# Edits to a minibinder against a clostridial helix-turn-helix protein

The target was a helix-turn-helix domain-containing protein from Clostridia.

Target sequence: MARKDECREFKSMDDLPLMLTPYDLRDFLGKGQRQTYELINRDDFPKVKDGPHIKIPKWLLIEYINDKVRKGEPL

Starting binder sequence: MTIEELYRATKEKGEESYRSMQDALAAWRKRLKKKLTPETDEQYEHILRNMARLFPEHREDIEEVIEEMKERRKG

Co-folded model of the target and the binder:
Amino acid sequence: MARKDECREFKSMDDLPLMLTPYDLRDFLGKGQRQTYELINRDDFPKVKDGPHIKIPKWLLIEYINDKVRKGEPL
Amino acid sequence: MTIEELYRATKEKGEESYRSMQDALAAWRKRLKKKLTPETDEQYEHILRNMARLFPEHREDIEEVIEEMKERRKG
Repeated sequence: MARKDECREFKSMDDLPLMLTPYDLRDFLGKGQRQTYELINRDDFPKVKDGPHIKIPKWLLIEYINDKVRKGEPL
Repeated sequence: MTIEELYRATKEKGEESYRSMQDALAAWRKRLKKKLTPETDEQYEHILRNMARLFPEHREDIEEVIEEMKERRKG
């Protein structure tokens, strides 16, 4: 489904590849909304407030996940 | 920290994380050699597939890890 404001023009926009919305994170995780916000609400989870919106920095998310894998800890 | 400062910091982190992705994938391969529950196996594959979609510069390496996972399932 391709809508201009929801497609983010991912292929060429630095801002979009660097910052995920909670919707992007939900799709990334393959989980429901509740499980996604449970992750976002962890104290150690990388998130930023941009006005009323939560953004997840792409590279910090990747580091968080890779760190959990290195430690053998669950997501 | 302002949004602009965080944006700049995540770009710097992105360059560092791109260089270190080979080490991260090595950690993934090591973790995936261990026995996983079926739920964790599915979760990790889903995450890896989305990482390949979100970060096309690492797609080939990530797909190799996924192929290794699939081969172990057959065995």

All structures and binding effects described here were predicted by computation, and none was measured.

Step 1. The edit M21N placed a polar amide in the binder's first helix, where Met21 had only grazed target Ile62 and Asn66. The calculation strongly disfavored it relative to the starting design, which remained the parent. No reliable pose emerged. Such slight contacts did not explain the loss, although methionine may have supported the binder's own packing.

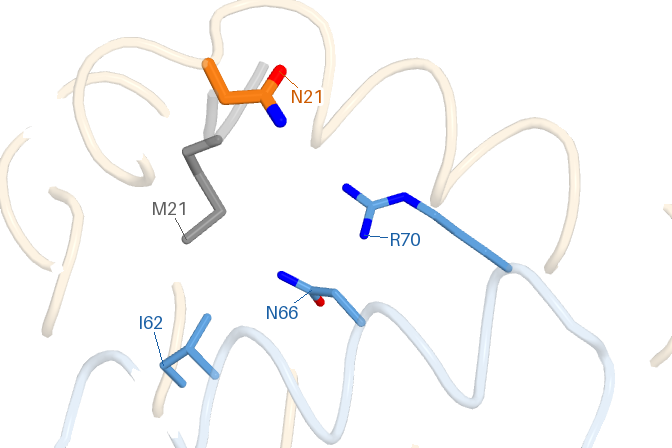
M21N overlaid on the parent's pose near target Ile62, Asn66 and Arg70, with the old side chain gray, the new one orange and target residues blue. Only one of the repeated predictions is pictured each time, with dashes for its possible hydrogen bonds; the text goes by what most predictions agree on, which may be fewer bonds.

Step 2. T10Q lengthened a first-helix residue that rested against target Pro57. The edit was favored and became part of the parent. Gln10 contacted target Leu18, Pro57 and Trp59 and hydrogen-bonded to the backbone of Lys58 and Trp59. Its amide probably reached main-chain groups too distant for threonine.

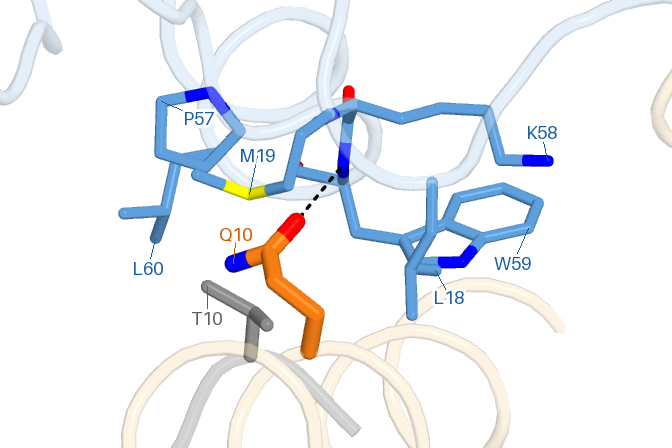
T10Q with target Leu18, Pro57, Lys58 and Trp59.

Step 3. H46Y and I47W enlarged neighbors in the second helix. His46 had hydrogen-bonded to the target backbone at Asp27 and Phe28, while Ile47 lay against target Leu29 and Ile65. The pair was strongly disfavored. The binder could not be placed with confidence, perhaps because one or both larger rings crowded this surface.

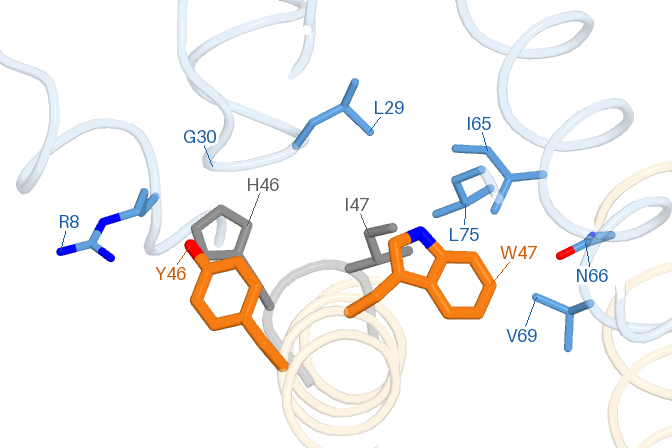
H46Y and I47W with target Leu29, Gly30 and Ile65.

Step 4. M21E and N50L replaced a methionine that brushed target Asn66 and an asparagine hydrogen-bonded to the backbone of target Phe28. The calculation heavily disfavored the variant and gave no dependable pose. Leucine's side chain could not supply that bond, and a charge at binder position 21 may have added to the cost.

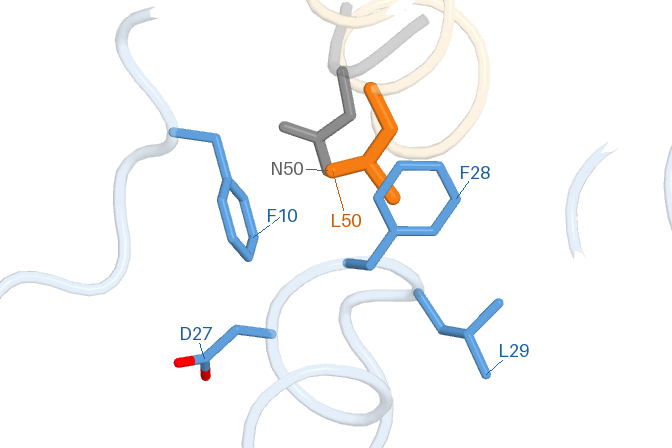
N50L overlaid on the parent's pose near target Phe10, Asp27 and Phe28.

Step 5. M21L substituted another nonpolar side chain for the methionine that skimmed target Asn66. It was disfavored. Leu21 made no consistent target contact, and binder Met51 lost its contacts with target Ile62 and Ile65, suggesting that the branched side chain disturbed packing between the binder's helices.

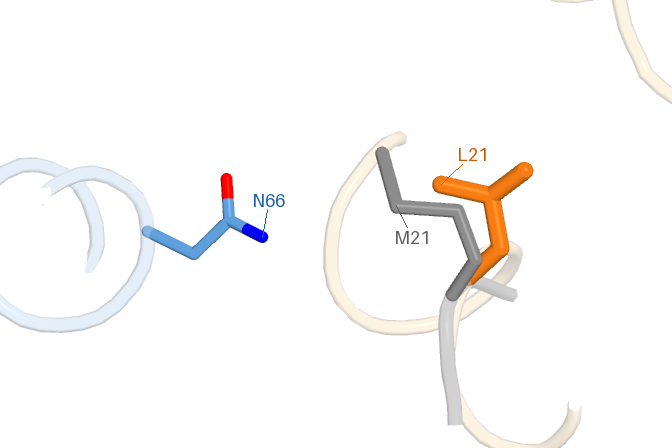
M21L with target Asn66.

Step 6. S17H and H46K altered both helices. Ser17 had touched target Trp59 and hydrogen-bonded to Glu63, while binder His46 bonded to the target backbone at Asp27 and Phe28. Together the edits were strongly disfavored. Both new residues kept the old packing but lost the hydrogen bonds, and binder Lys13 parted from target Trp59 and Glu63. The missing bonds were a plausible cause.

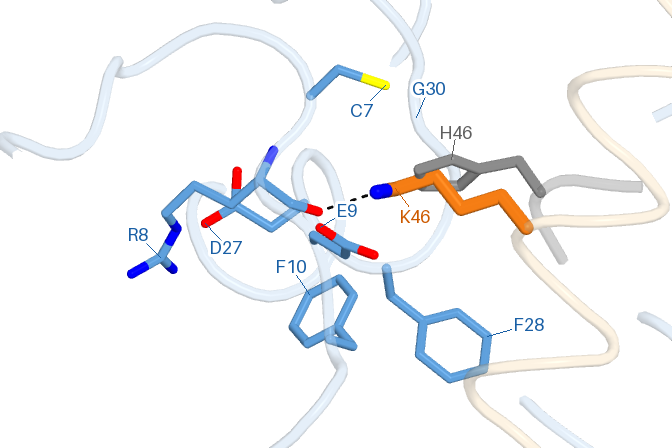
H46K with target Asp27, Phe28 and Gly30.

Step 7. S17L removed the hydroxyl bonded to target Glu63, and L54I reshaped a second-helix leucine that met target Met13, Leu16, Phe28 and Ile62. The calculation had no clear preference, so the parent stayed. Leu17 lay against target Trp59 and Ile62, whereas Ile54 retained only target Phe28. Added packing at one site may have offset losses at the other.

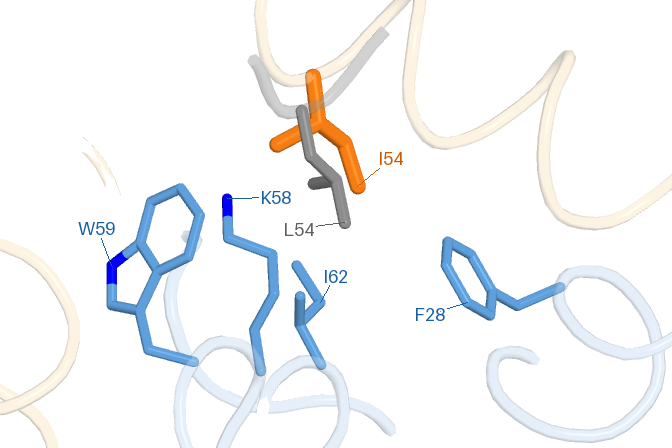
L54I near target Phe28 and Ile62, with the parent overlaid on the variant's pose.

Step 8. S17T added a methyl group beside target Trp59 and Glu63, and A27G removed one that touched target Arg70. The calculation favored the pair, and both were carried forward. Thr17 stayed against target Trp59, while Gly27 made only marginal contact. Binder Tyr44, His46 and Arg53 gained contacts with target Val69, Cys7 and Glu9, respectively, so the benefit may have come from a small resettling of the binder.

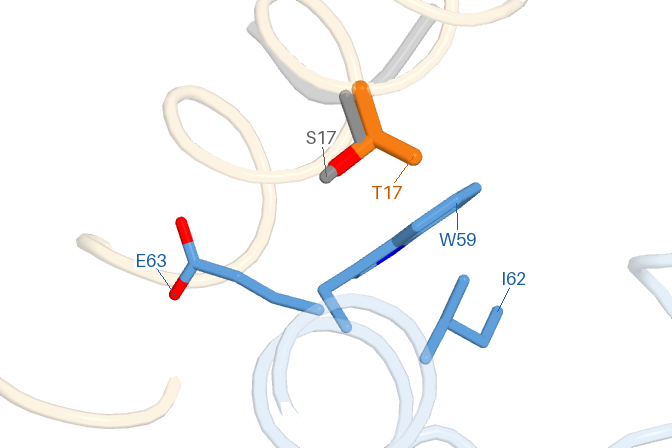
S17T with target Trp59, Ile62 and Glu63.

Step 9. Y18W enlarged a first-helix ring that leaned on target Trp59. This edit was heavily disfavored. Trp18 had no persistent target contact, and a new salt bridge between binder Arg53 and target Glu9 did not compensate. The indole probably fitted poorly in tyrosine's place.

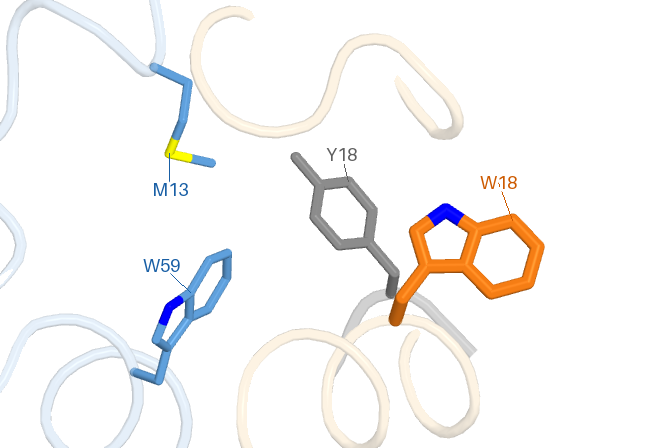
Y18W with target Met13 and Trp59.

Step 10. Y7W, Q10E, M51N and F55L came together. Tyr7 had touched target Leu18, Gln10 had bonded to the backbone of target Trp59, Met51 had grazed target Ile62 and Asn66, and Phe55 had met target Met13, Trp59 and Ile62. The set was strongly disfavored, and no credible pose resulted. Reduced nonpolar packing and a charge near the target backbone were both possible causes.

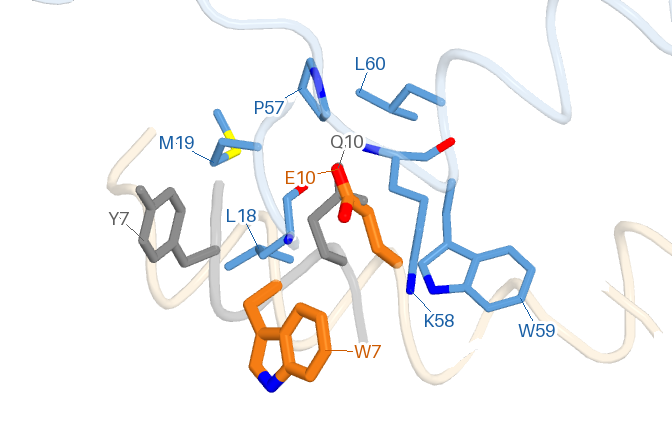
Q10E and Y7W with target Leu18, Pro57 and Trp59.

Step 11. The edits were G14A, A26E, L32I and R53N. Gly14 had only brushed target Trp59, and binder Ala26 and Leu32 had no stable target partners. Binder Arg53 had touched target Glu9 and Lys11 and bonded to the Phe10 backbone. Favored by the calculation, this variant became the parent. Ala14 packed against target Trp59, Asn53 kept the backbone bond, and binder Glu26 and Ile32 stayed off the interface. Binder Gln10 also regained its bond to target Lys58, though some contacts elsewhere were lost. The alanine methyl may have filled a gap, but its effect was not isolated.

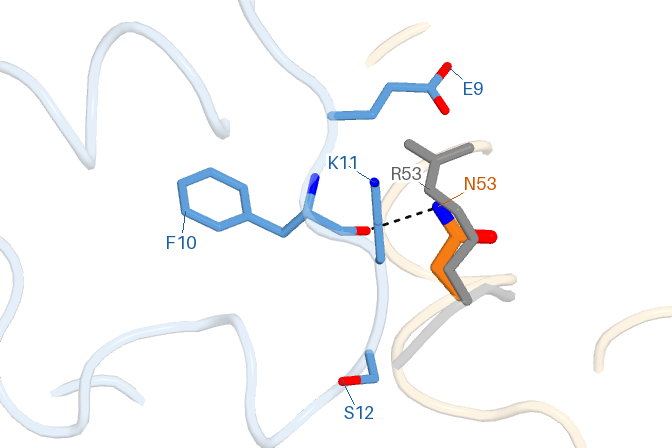
R53N with target Glu9, Phe10 and Lys11.

Step 12. M21L was applied to the new parent, where Met21 still lay at the edge of target Asn66. Again it was disfavored. Leu21 made the same faint contact, and this time binder Met51 gained contact with target Ile62. The contacts therefore offered no consistent explanation for methionine's advantage.

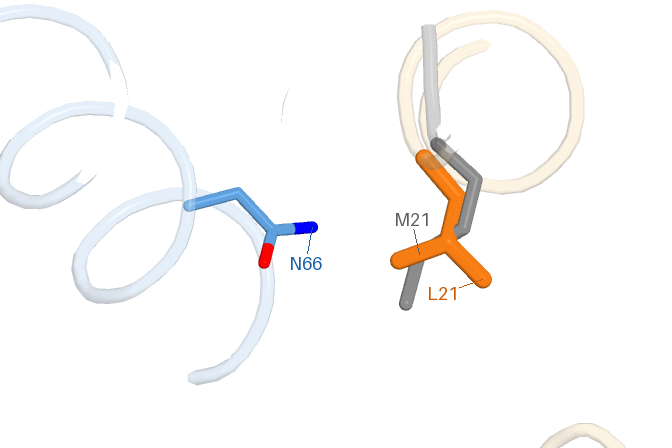
M21L beside target Asn66.

Step 13. Q10M, Y18F, Q43H and N50K were combined. Gln10 had bonded to the target backbone at Leu18, Lys58 and Trp59, and binder Asn50 to that at Phe10 and Phe28. Tyr18 had touched target Trp59, and Gln43 had bonded to target Gln35. The calculation strongly disfavored the combination and could not position it reliably. Removing backbone-binding amides from both helices was a likely contributor.

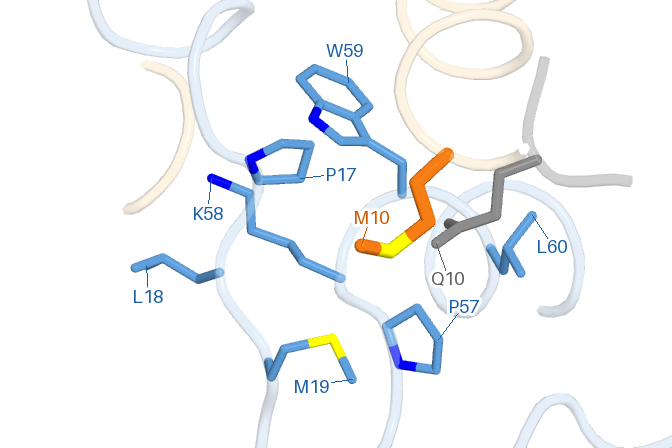
Q10M with target Leu18, Lys58 and Trp59.

Step 14. Q10E turned the amide bonded to target Leu18, Lys58 and Trp59 into a carboxylate, and I47M changed a residue resting on target Leu29. The result was disfavored. Met47 additionally reached target Leu75, but of the backbone bonds Glu10 kept only that to target Trp59. Charged glutamate cannot donate hydrogen bonds through its side chain, which probably mattered here.

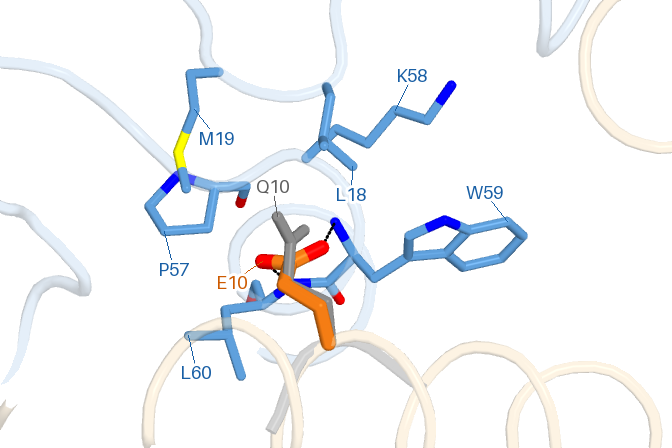
Q10E with target Leu18, Lys58 and Trp59.

Step 15. E16H and D23I removed two first-helix acids, Glu16 beside the like-charged target Glu63 and Asp23 against target Arg70. The variant was neither favored nor disfavored, and the parent was retained. His16 hydrogen-bonded to target Glu63, and Ile23 still touched target Arg70. Relief of repulsion may have balanced lost attraction, or both sites may have mattered little.

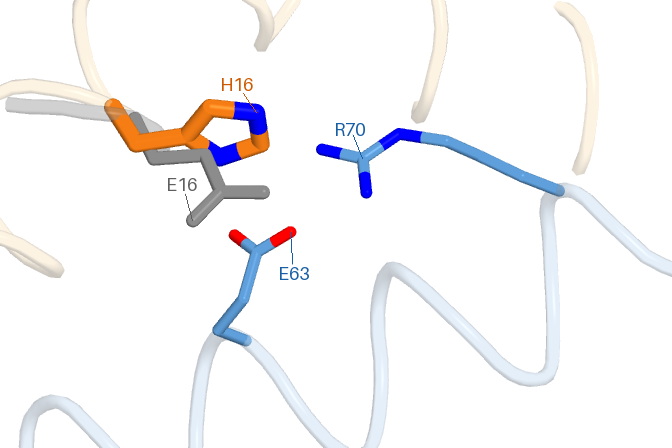
E16H with target Glu63 and Arg70.

Step 16. T17H, S20E, H46V and N50M each replaced a hydrogen-bonding residue. Their target partners had been, in order, Glu63, Arg70, the Asp27 backbone, and the backbone of Phe10 and Phe28. The calculation disfavored the set by a wide margin, leaving the pose uncertain. Valine and methionine could not reproduce the second helix's backbone bonds, which may account for part of the loss.

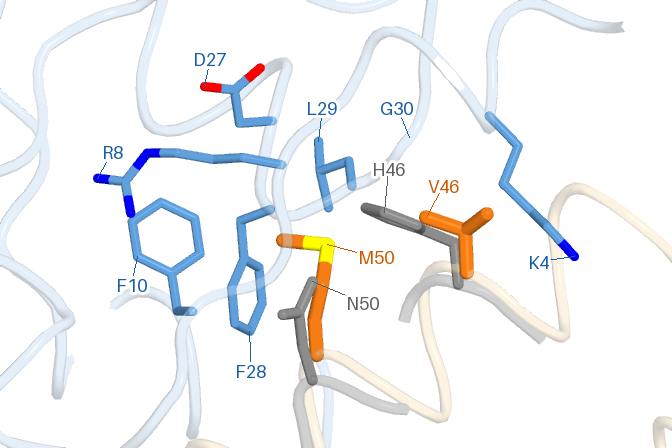
N50M and H46V overlaid on the parent's pose near target Phe10, Asp27 and Phe28.

Step 17. R31M and E57G changed a first-helix arginine and a loop glutamate. Arg31 had touched target Val69 and bonded to the backbone of Lys68 and Glu73, while binder Glu57 had no regular target contact. The pair was favored and kept. Met31 lay along target Val69, Gly72 and Glu73. Binder Lys34 and Tyr44 gained bonds to the target backbone at Gly72 and Leu75, and binder Gln43 bonded to target Lys31. A closer fit to the target's C-terminal tail was a plausible reason, although neither edit was tested alone.

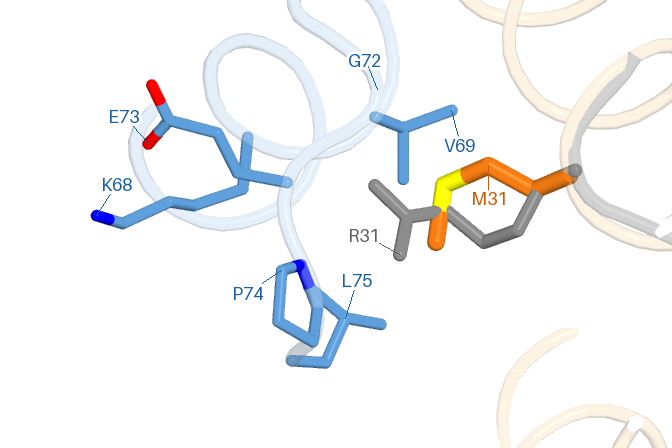
R31M with target Val69, Gly72 and Glu73.

The design from step 17 was the best overall, carrying T10Q, G14A, S17T, A26E, A27G, R31M, L32I, R53N and E57G. The calculation strongly favored it over the starting binder and predicted its interface with confidence.

Final binder sequence: MTIEELYRAQKEKAEETYRSMQDALEGWRKMIKKKLTPETDEQYEHILRNMANLFPGHREDIEEVIEEMKERRKG

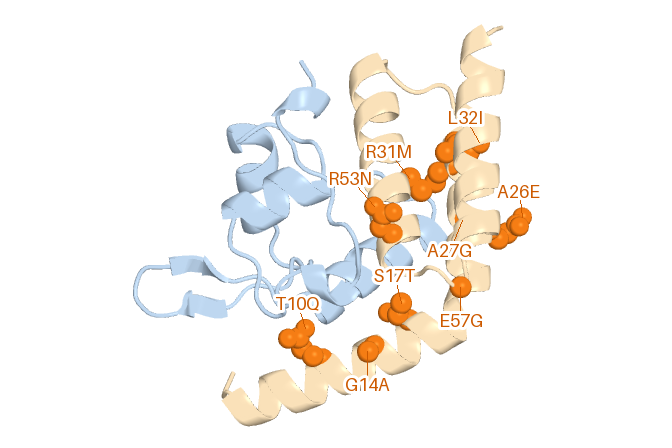
The final complex, with the target pale blue, the binder pale orange and side chains that differ from the start as orange spheres.

The predictions favored a binder that combined hydrogen bonds to the target's backbone with closely fitted nonpolar packing. Glutamine at binder position 10 had the clearest support, offering both reach and a donor group near target Leu18, Lys58 and Trp59. Binder His46 and Asn50 played a similar role around target Asp27, Phe28 and Phe10. Every variant replacing either was strongly disfavored, though each carried other edits too.

Around target Trp59, the favored designs placed small side chains at binder positions 14 and 17 and retained the rings of Tyr18 and Phe55. Binder Met51 and Leu54 covered target Phe28, while binder Trp28, Met31 and Tyr44 met the target's C-terminal region. Methionine was preferred at binder position 21 despite its scant contact.

The predictions argued against asparagine or leucine at binder position 21 and tryptophan at 18. On the weaker evidence of combined edits, they also argued against glutamate or methionine at 10, larger rings at 46 and 47 together, and side chains at 46 or 50 that gave up the bonds to the target's backbone.